Substitutions in a minibinder against HypA

The target was the hydrogenase maturation factor HypA.

Target sequence: MHELGIMTGVVESVGAAARNAGADKVLKVSLSVGVMTEAIEDALQFAFEALCEQDPLFEGAQLDITMVHPKSRCTECGLVFNHDRYHVVCPECGGFAELLEGKELRIDSIEVDIPDDEEETERKSS

Starting minibinder sequence: GRRKIIDDNLRIIPIYEEDDNGNPYVIIAMLDEDGEIVFAFMIYFNDDDEFEFVSDFSDEEIEFIEELVEENQ

Co-folded model of the target and the binder:
Amino acid sequence: MHELGIMTGVVESVGAAARNAGADKVLKVSLSVGVMTEAIEDALQFAFEALCEQDPLFEGAQLDITMVHPKSRCTECGLVFNHDRYHVVCPECGGFAELLEGKELRIDSIEVDIPDDEEETERKSS
Amino acid sequence: GRRKIIDDNLRIIPIYEEDDNGNPYVIIAMLDEDGEIVFAFMIYFNDDDEFEFVSDFSDEEIEFIEELVEENQ
């Protein structure tokens, strides 16, 4: 359900942006996802495919996901270190750390296709 | 047609809450680069196979969502 909720938001937002641009097809969606969000890349892809089956605007659309790995700064000693999802403890002093990277969840870009005939129709209608 | 790239980054803030009866729901807020809410919706999971999608919010509800977003960034 976590990934389905995220992808519902993505598909709704991308659809709105595509329609506002005059597009009739979404070609590619680029997404950055931090490991610390606990979102699973394959589950996001599955959710995207399921949502796209319901909408002709997304027929054949590709989802590109960049997974961002965790990096933190110790609040006690200032060390910047990489870590996994489960070990967010300063390796130098054992202190608490503040996350710098690894919680990203954003749409980076959308690639769409705009039909030439609709562009001409809009000019005539004006 | 013609290809166009739209690169206005949108951040996605999932906010997990419970209603007064303890039923879970999620608010998905979409933020622009300035941190302003461009779009938000709620998914309410009542049963195993049922969910409800809500996207029309009052001004008071938007203010509440803004506070939750600030707390969850």

All structures and binding effects here are model predictions, and experiments might show something different.

The first variant combined R2Y, R3H and I28Q. On the binder's first strand, Arg2 and Arg3 formed salt bridges with HypA's Asp116 and Glu111, respectively, while third-strand Ile28 lay against the target's helical Gly5. The variant ranked far lower and was dropped. Both bridges disappeared, although His3 hydrogen-bonded to Glu111 and Gln28 to the Gly5 backbone. Lost charge pairing or a partly buried polar group may have been responsible.

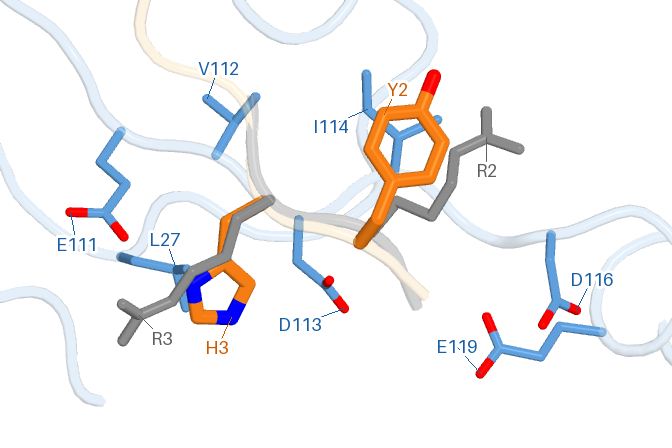
R2Y and R3H near HypA's Leu27, Glu111 and Asp116, with old side chains gray, new ones orange and target residues blue. These views use one predicted model apiece and draw its polar contacts as dashes; a bond that most other predictions lack is treated as absent in the text.

F45V shortened a fourth-strand side chain that rested on HypA's Met1. The modelled interface improved, making this the parent sequence, the design on which further substitutions were built. Val45 had no lasting contact with the target, so the contacts left the gain unexplained.

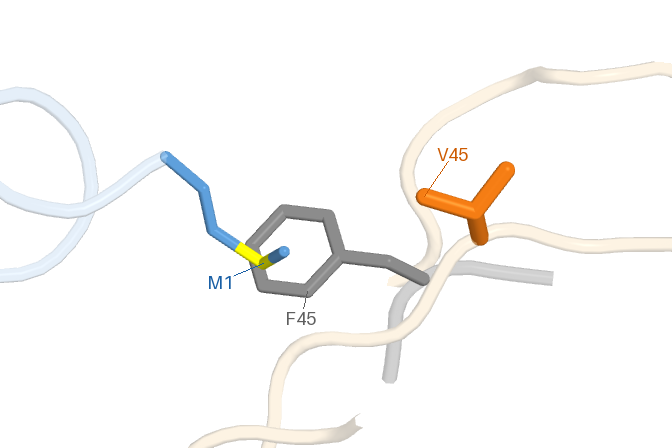
F45V beside the target's Met1.

R2K replaced an arginine that now touched HypA's Ile114 and made backbone hydrogen bonds to Asp113 and Ile114. The predicted effect was about neutral, and the parent sequence stayed. Lys2 kept those bonds, which do not require a particular side chain.

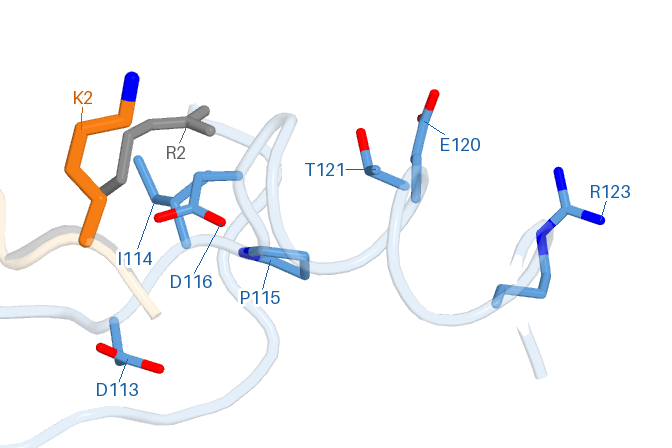
R2K near HypA's Asp113, Ile114 and Asp116.

Next came R3E with F41V. Arg3 leaned on HypA's Leu27 while pairing with Glu111, and fourth-strand Phe41 covered Thr8 and Gly9 on the target helix. Predicted affinity fell sharply. Glu3 contacted the target's Val112 and Ile114 instead, and Val41 hardly reached Gly9. Repulsion from Glu111 and poorer helix coverage were both plausible causes.

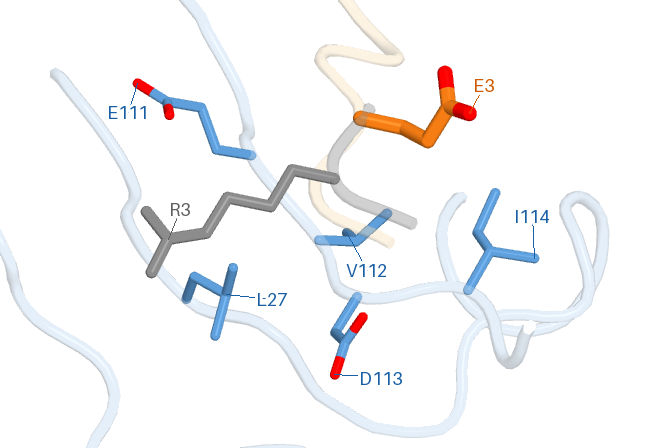
R3E with the target's Leu27, Glu111, Val112 and Ile114.

R2H, I6V and F53W altered binder residues that touched HypA's Ile114, Ile110 and Thr8, respectively. This variant scored below the parent sequence. His2 added hydrogen bonds, including to the target's Asp116, but Val6 kept only its backbone pairing and Trp53 just grazed Thr8. The lost packing may have outweighed the polar gains.

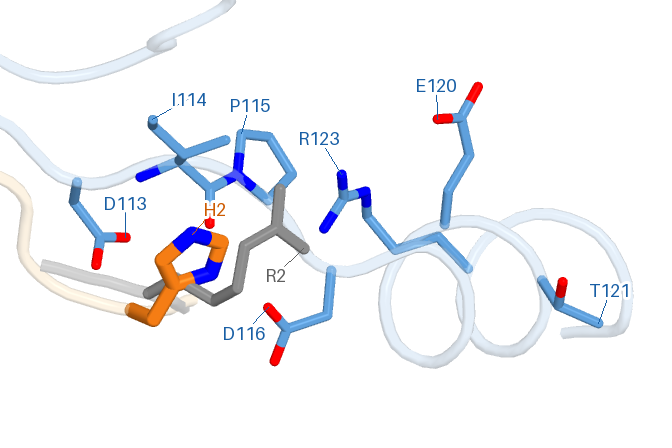
R2H beside HypA's Asp113, Ile114 and Asp116.

R3K alone put another positive residue in place of the arginine that met HypA's Leu27 and Glu111. The modelled interface deteriorated badly. Lys3 left both partners and bonded to the target's Val112 backbone, displacing the binder's Lys4. This suggested that the strand pairing had slipped, and that charge alone could not replace arginine's reach and forked tip.

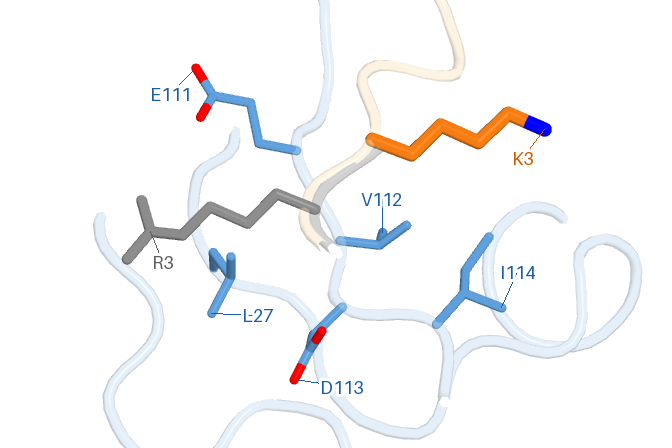
R3K among the target's Leu27, Glu111 and Val112.

Another variant joined R2D, R3K and M30Y. Arg2 lay against HypA's Ile114, Arg3 against Leu27 and Glu111, and third-strand Met30 against Gly9. The predicted effect was strongly negative. Tyr30 hydrogen-bonded to the target helix's backbone, but Lys3 made no salt bridge and Asp2 retained only backbone pairing. Losing Arg3 might have been enough, given the result of R3K alone.

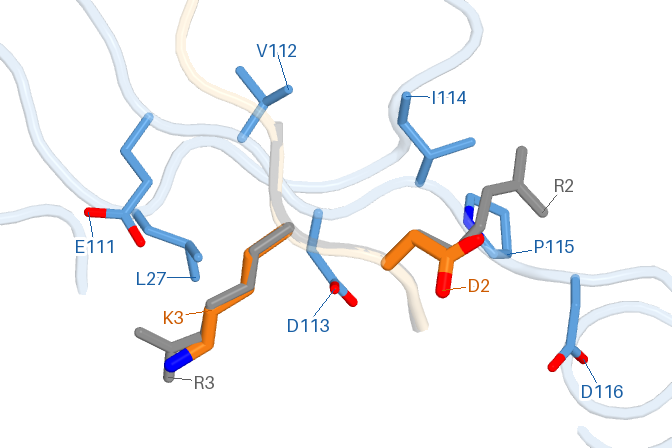
R2D and R3K near HypA's Leu27, Glu111 and Ile114.

I5L exchanged a first-strand isoleucine, which touched HypA's Glu111, for its isomer. It ranked far below the parent sequence. Leu5 instead met the target's Ala21 and Val112 and paired with the Ile110 backbone. Isoleucine branches close to the backbone and favors strands, so it may have held this segment in a better alignment.

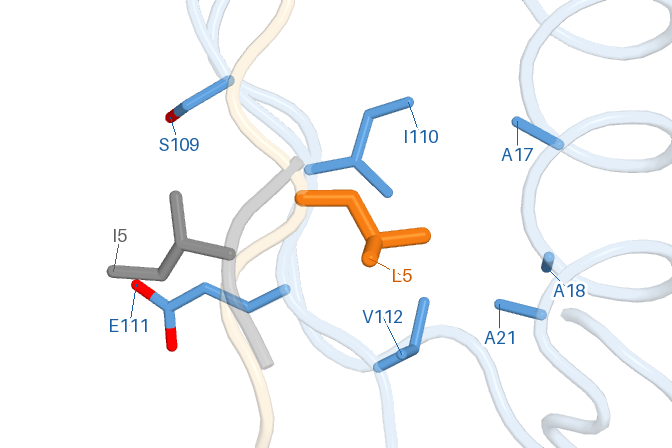
I5L with the target's Ala21, Ile110, Glu111 and Val112.

F41W enlarged the binder ring lying over HypA's Thr8 and Gly9. Predicted affinity fell steeply. Trp41 kept those neighbors and reached the target's Glu12, while the binder's Arg2 and Val26 lost packing elsewhere. The local contacts offered no clear explanation, though the bulkier ring may have shifted how the binder sat.

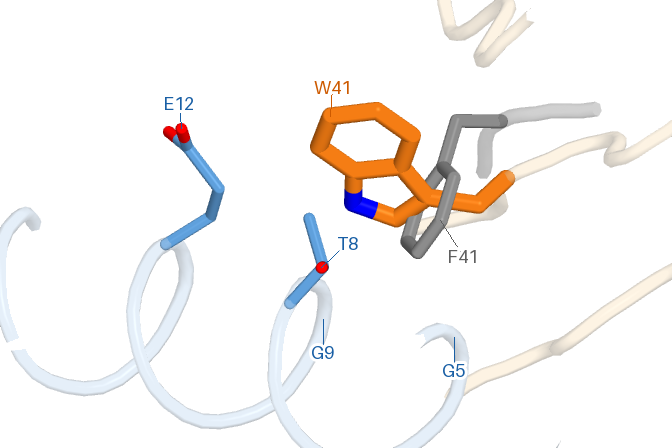
F41W against HypA's Thr8, Gly9 and Glu12.

F41Y added just a hydroxyl to the same ring over Thr8 and Gly9. The variant ranked lower. Tyr41 preserved the packing and hydrogen-bonded to the backbone of HypA's Gly5 and Gly9, but the binder's Tyr16 and Val26 no longer nestled against the target's His2 and Met1. Accommodating the hydroxyl in this setting may have loosened that end of the interface.

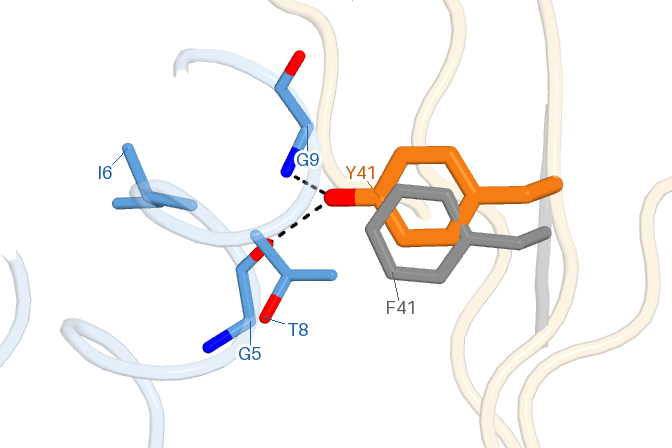
F41Y beside the target's Gly5, Thr8 and Gly9.

R2Y, Y16F and F53H came together. Arg2 touched HypA's Ile114, second-strand Tyr16 hydrogen-bonded to its His2, and fifth-strand Phe53 met its Thr8. The predicted effect was negative. Tyr2 preserved the arginine's contacts, whereas Phe16 lacked the hydroxyl for the hydrogen bond and His53 only brushed the helix, making these the likelier causes.

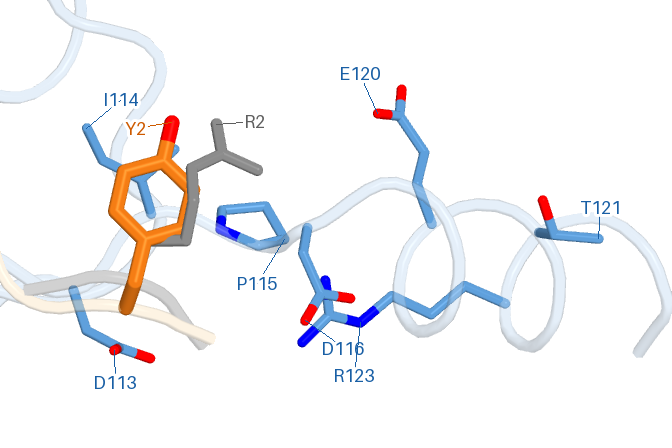
R2Y near HypA's Asp113, Ile114 and Asp116.

D8L and F39M changed the binder's Asp8, a loop residue with no regular target partner, and fourth-strand Phe39, which rested on HypA's Glu12. Predicted affinity rose, and both substitutions entered the parent sequence. Leu8 settled against the target's Ala17, Ile107 and Ile110 and, with its neighbor Asn9, extended the backbone pairing. Met39 met the target's Ser13 and Ala16. Covering a hydrophobic patch between helix and strand probably helped, although neither substitution was tested alone.

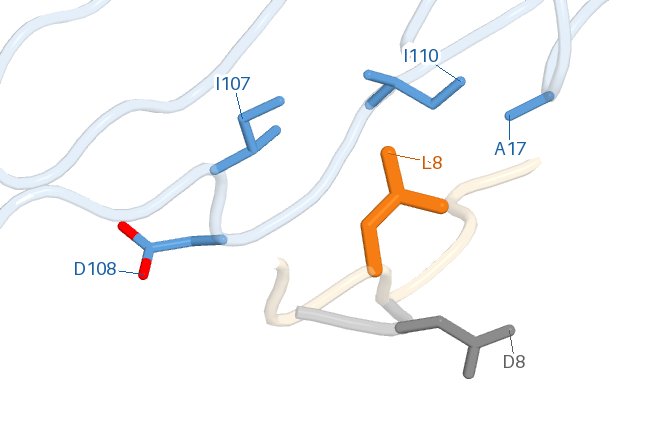
D8L with the target's Ala17, Ile107, Asp108 and Ile110.

Y16I, I28K and F41E followed. Tyr16 hydrogen-bonded to HypA's His2, Ile28 covered its Gly5, and Phe41 now lay over its Gly9 and Glu12. The variant scored far below the new parent sequence. Ile16 lost touch with the target, Lys28 bonded to the Gly5 backbone, and Glu41 sat near the similarly charged Glu12. Repulsion and the cost of burying charges probably contributed.

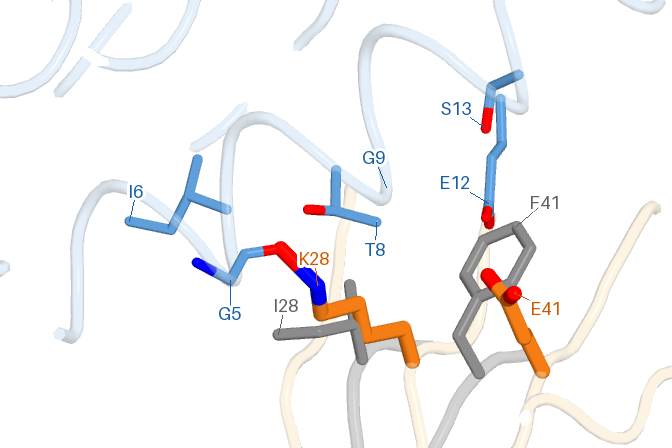
I28K and F41E facing HypA's Gly5, Gly9 and Glu12.

R2K, F41Y and F53V were then combined. Arg2 made backbone bonds to HypA's Asp113 and Ile114, Phe41 touched its Gly9 and Glu12, and Phe53 its Thr8 and Glu12. This variant ranked higher and became the parent sequence. Lys2 kept the backbone bonds, Val53 scarcely reached Thr8, and Tyr41 retained its packing while hydrogen-bonding to the target's Ser13. That different hydroxyl partner might explain why F41Y was accommodated here after hurting earlier, but the gain could not be assigned to any one substitution.

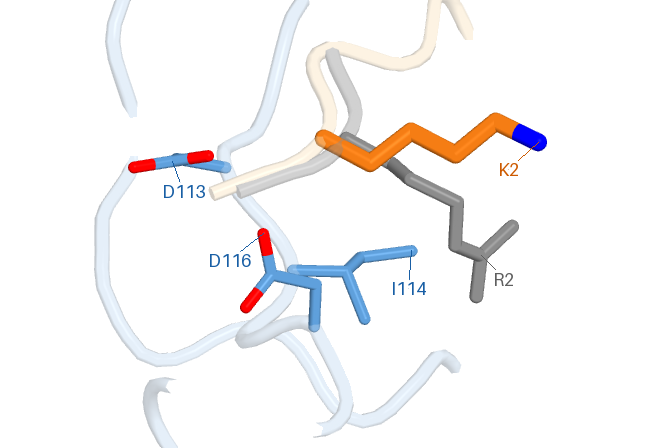
R2K beside the target's Asp113, Ile114 and Asp116.

L10H and I43M replaced second-strand Leu10, which lay against HypA's Ile107, and fourth-strand Ile43, which covered its Gly5 and Thr8. The modelled interface deteriorated. Met43 kept the same partners and His10 the backbone pairing, but binder positions 8, 10 and 30 all lost their packing against Ile107. A polar ring may have disrupted this hydrophobic cluster.

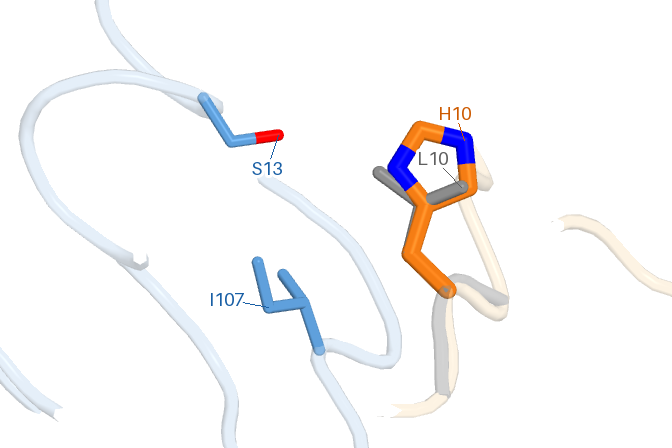
L10H near HypA's Ser13 and Ile107.

G1N gave a side chain to the binder's first residue, whose backbone bonded to HypA's Glu119. The ranking was essentially unchanged, so the parent sequence was retained. Asn1 contacted the target's Asp113, Ile114 and Asp116, while the binder's Lys2 lost its bond to Asp113, perhaps an even trade.

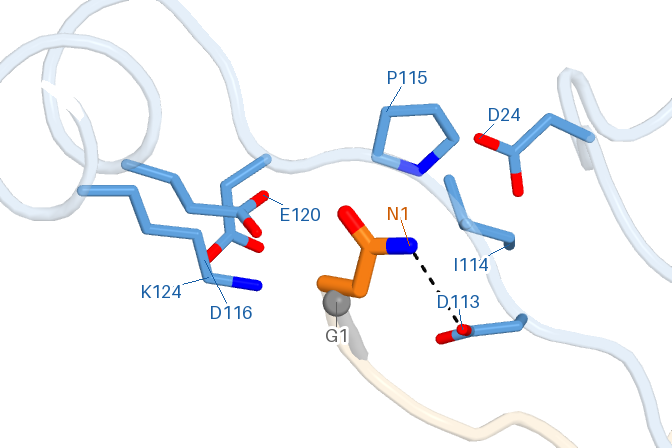
G1N with the target's Asp113, Ile114 and Asp116.

The best design overall carried R2K, D8L, F39M, F41Y, F45V and F53V. It ranked far higher than the starting design, and its interface was predicted with confidence.

Final sequence: GKRKIIDLNLRIIPIYEEDDNGNPYVIIAMLDEDGEIVMAYMIYVNDDDEFEVVSDFSDEEIEFIEELVEENQ

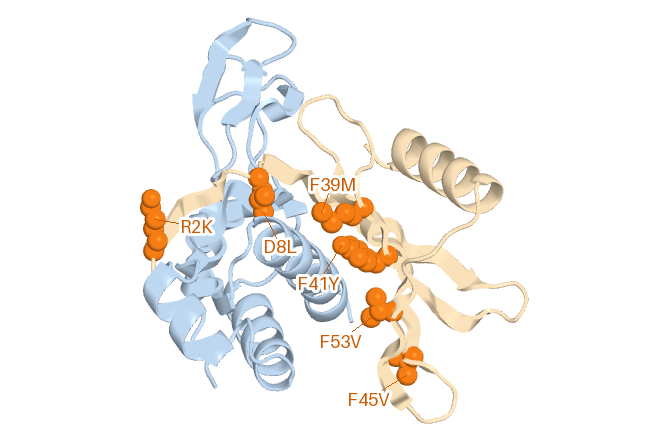
The final complex, with HypA pale blue, the binder pale orange and side chains that differ from the start as orange spheres.

Taken together, the predictions favored a binder whose backbone, between positions 2 and 12, paired with HypA's strand from Leu105 to Ile114. They preferred arginine at binder position 3 and isoleucine at 5, where even conservative substitutions were very costly, although Arg3 retained only its Leu27 contact in the final model. Positions 1 and 2 were more permissive. Leucines at 8 and 10, together with Ile12, supplied hydrophobic cover around the target's Ile107.

Against the target helix, the favored design offered nonpolar side chains at binder positions 28, 30, 39 and 43, with Tyr16 hydrogen-bonding to HypA's His2. Position 41 suited phenylalanine, or tyrosine in a setting where it reached the target's Ser13, and valine sufficed at 45 and 53. The predictions argued against tryptophan at 41 and, from combined substitutions only, against charges facing the helix or a polar residue at 10. Extra hydrogen bonds generally did not compensate for lost packing or disturbed strand pairing.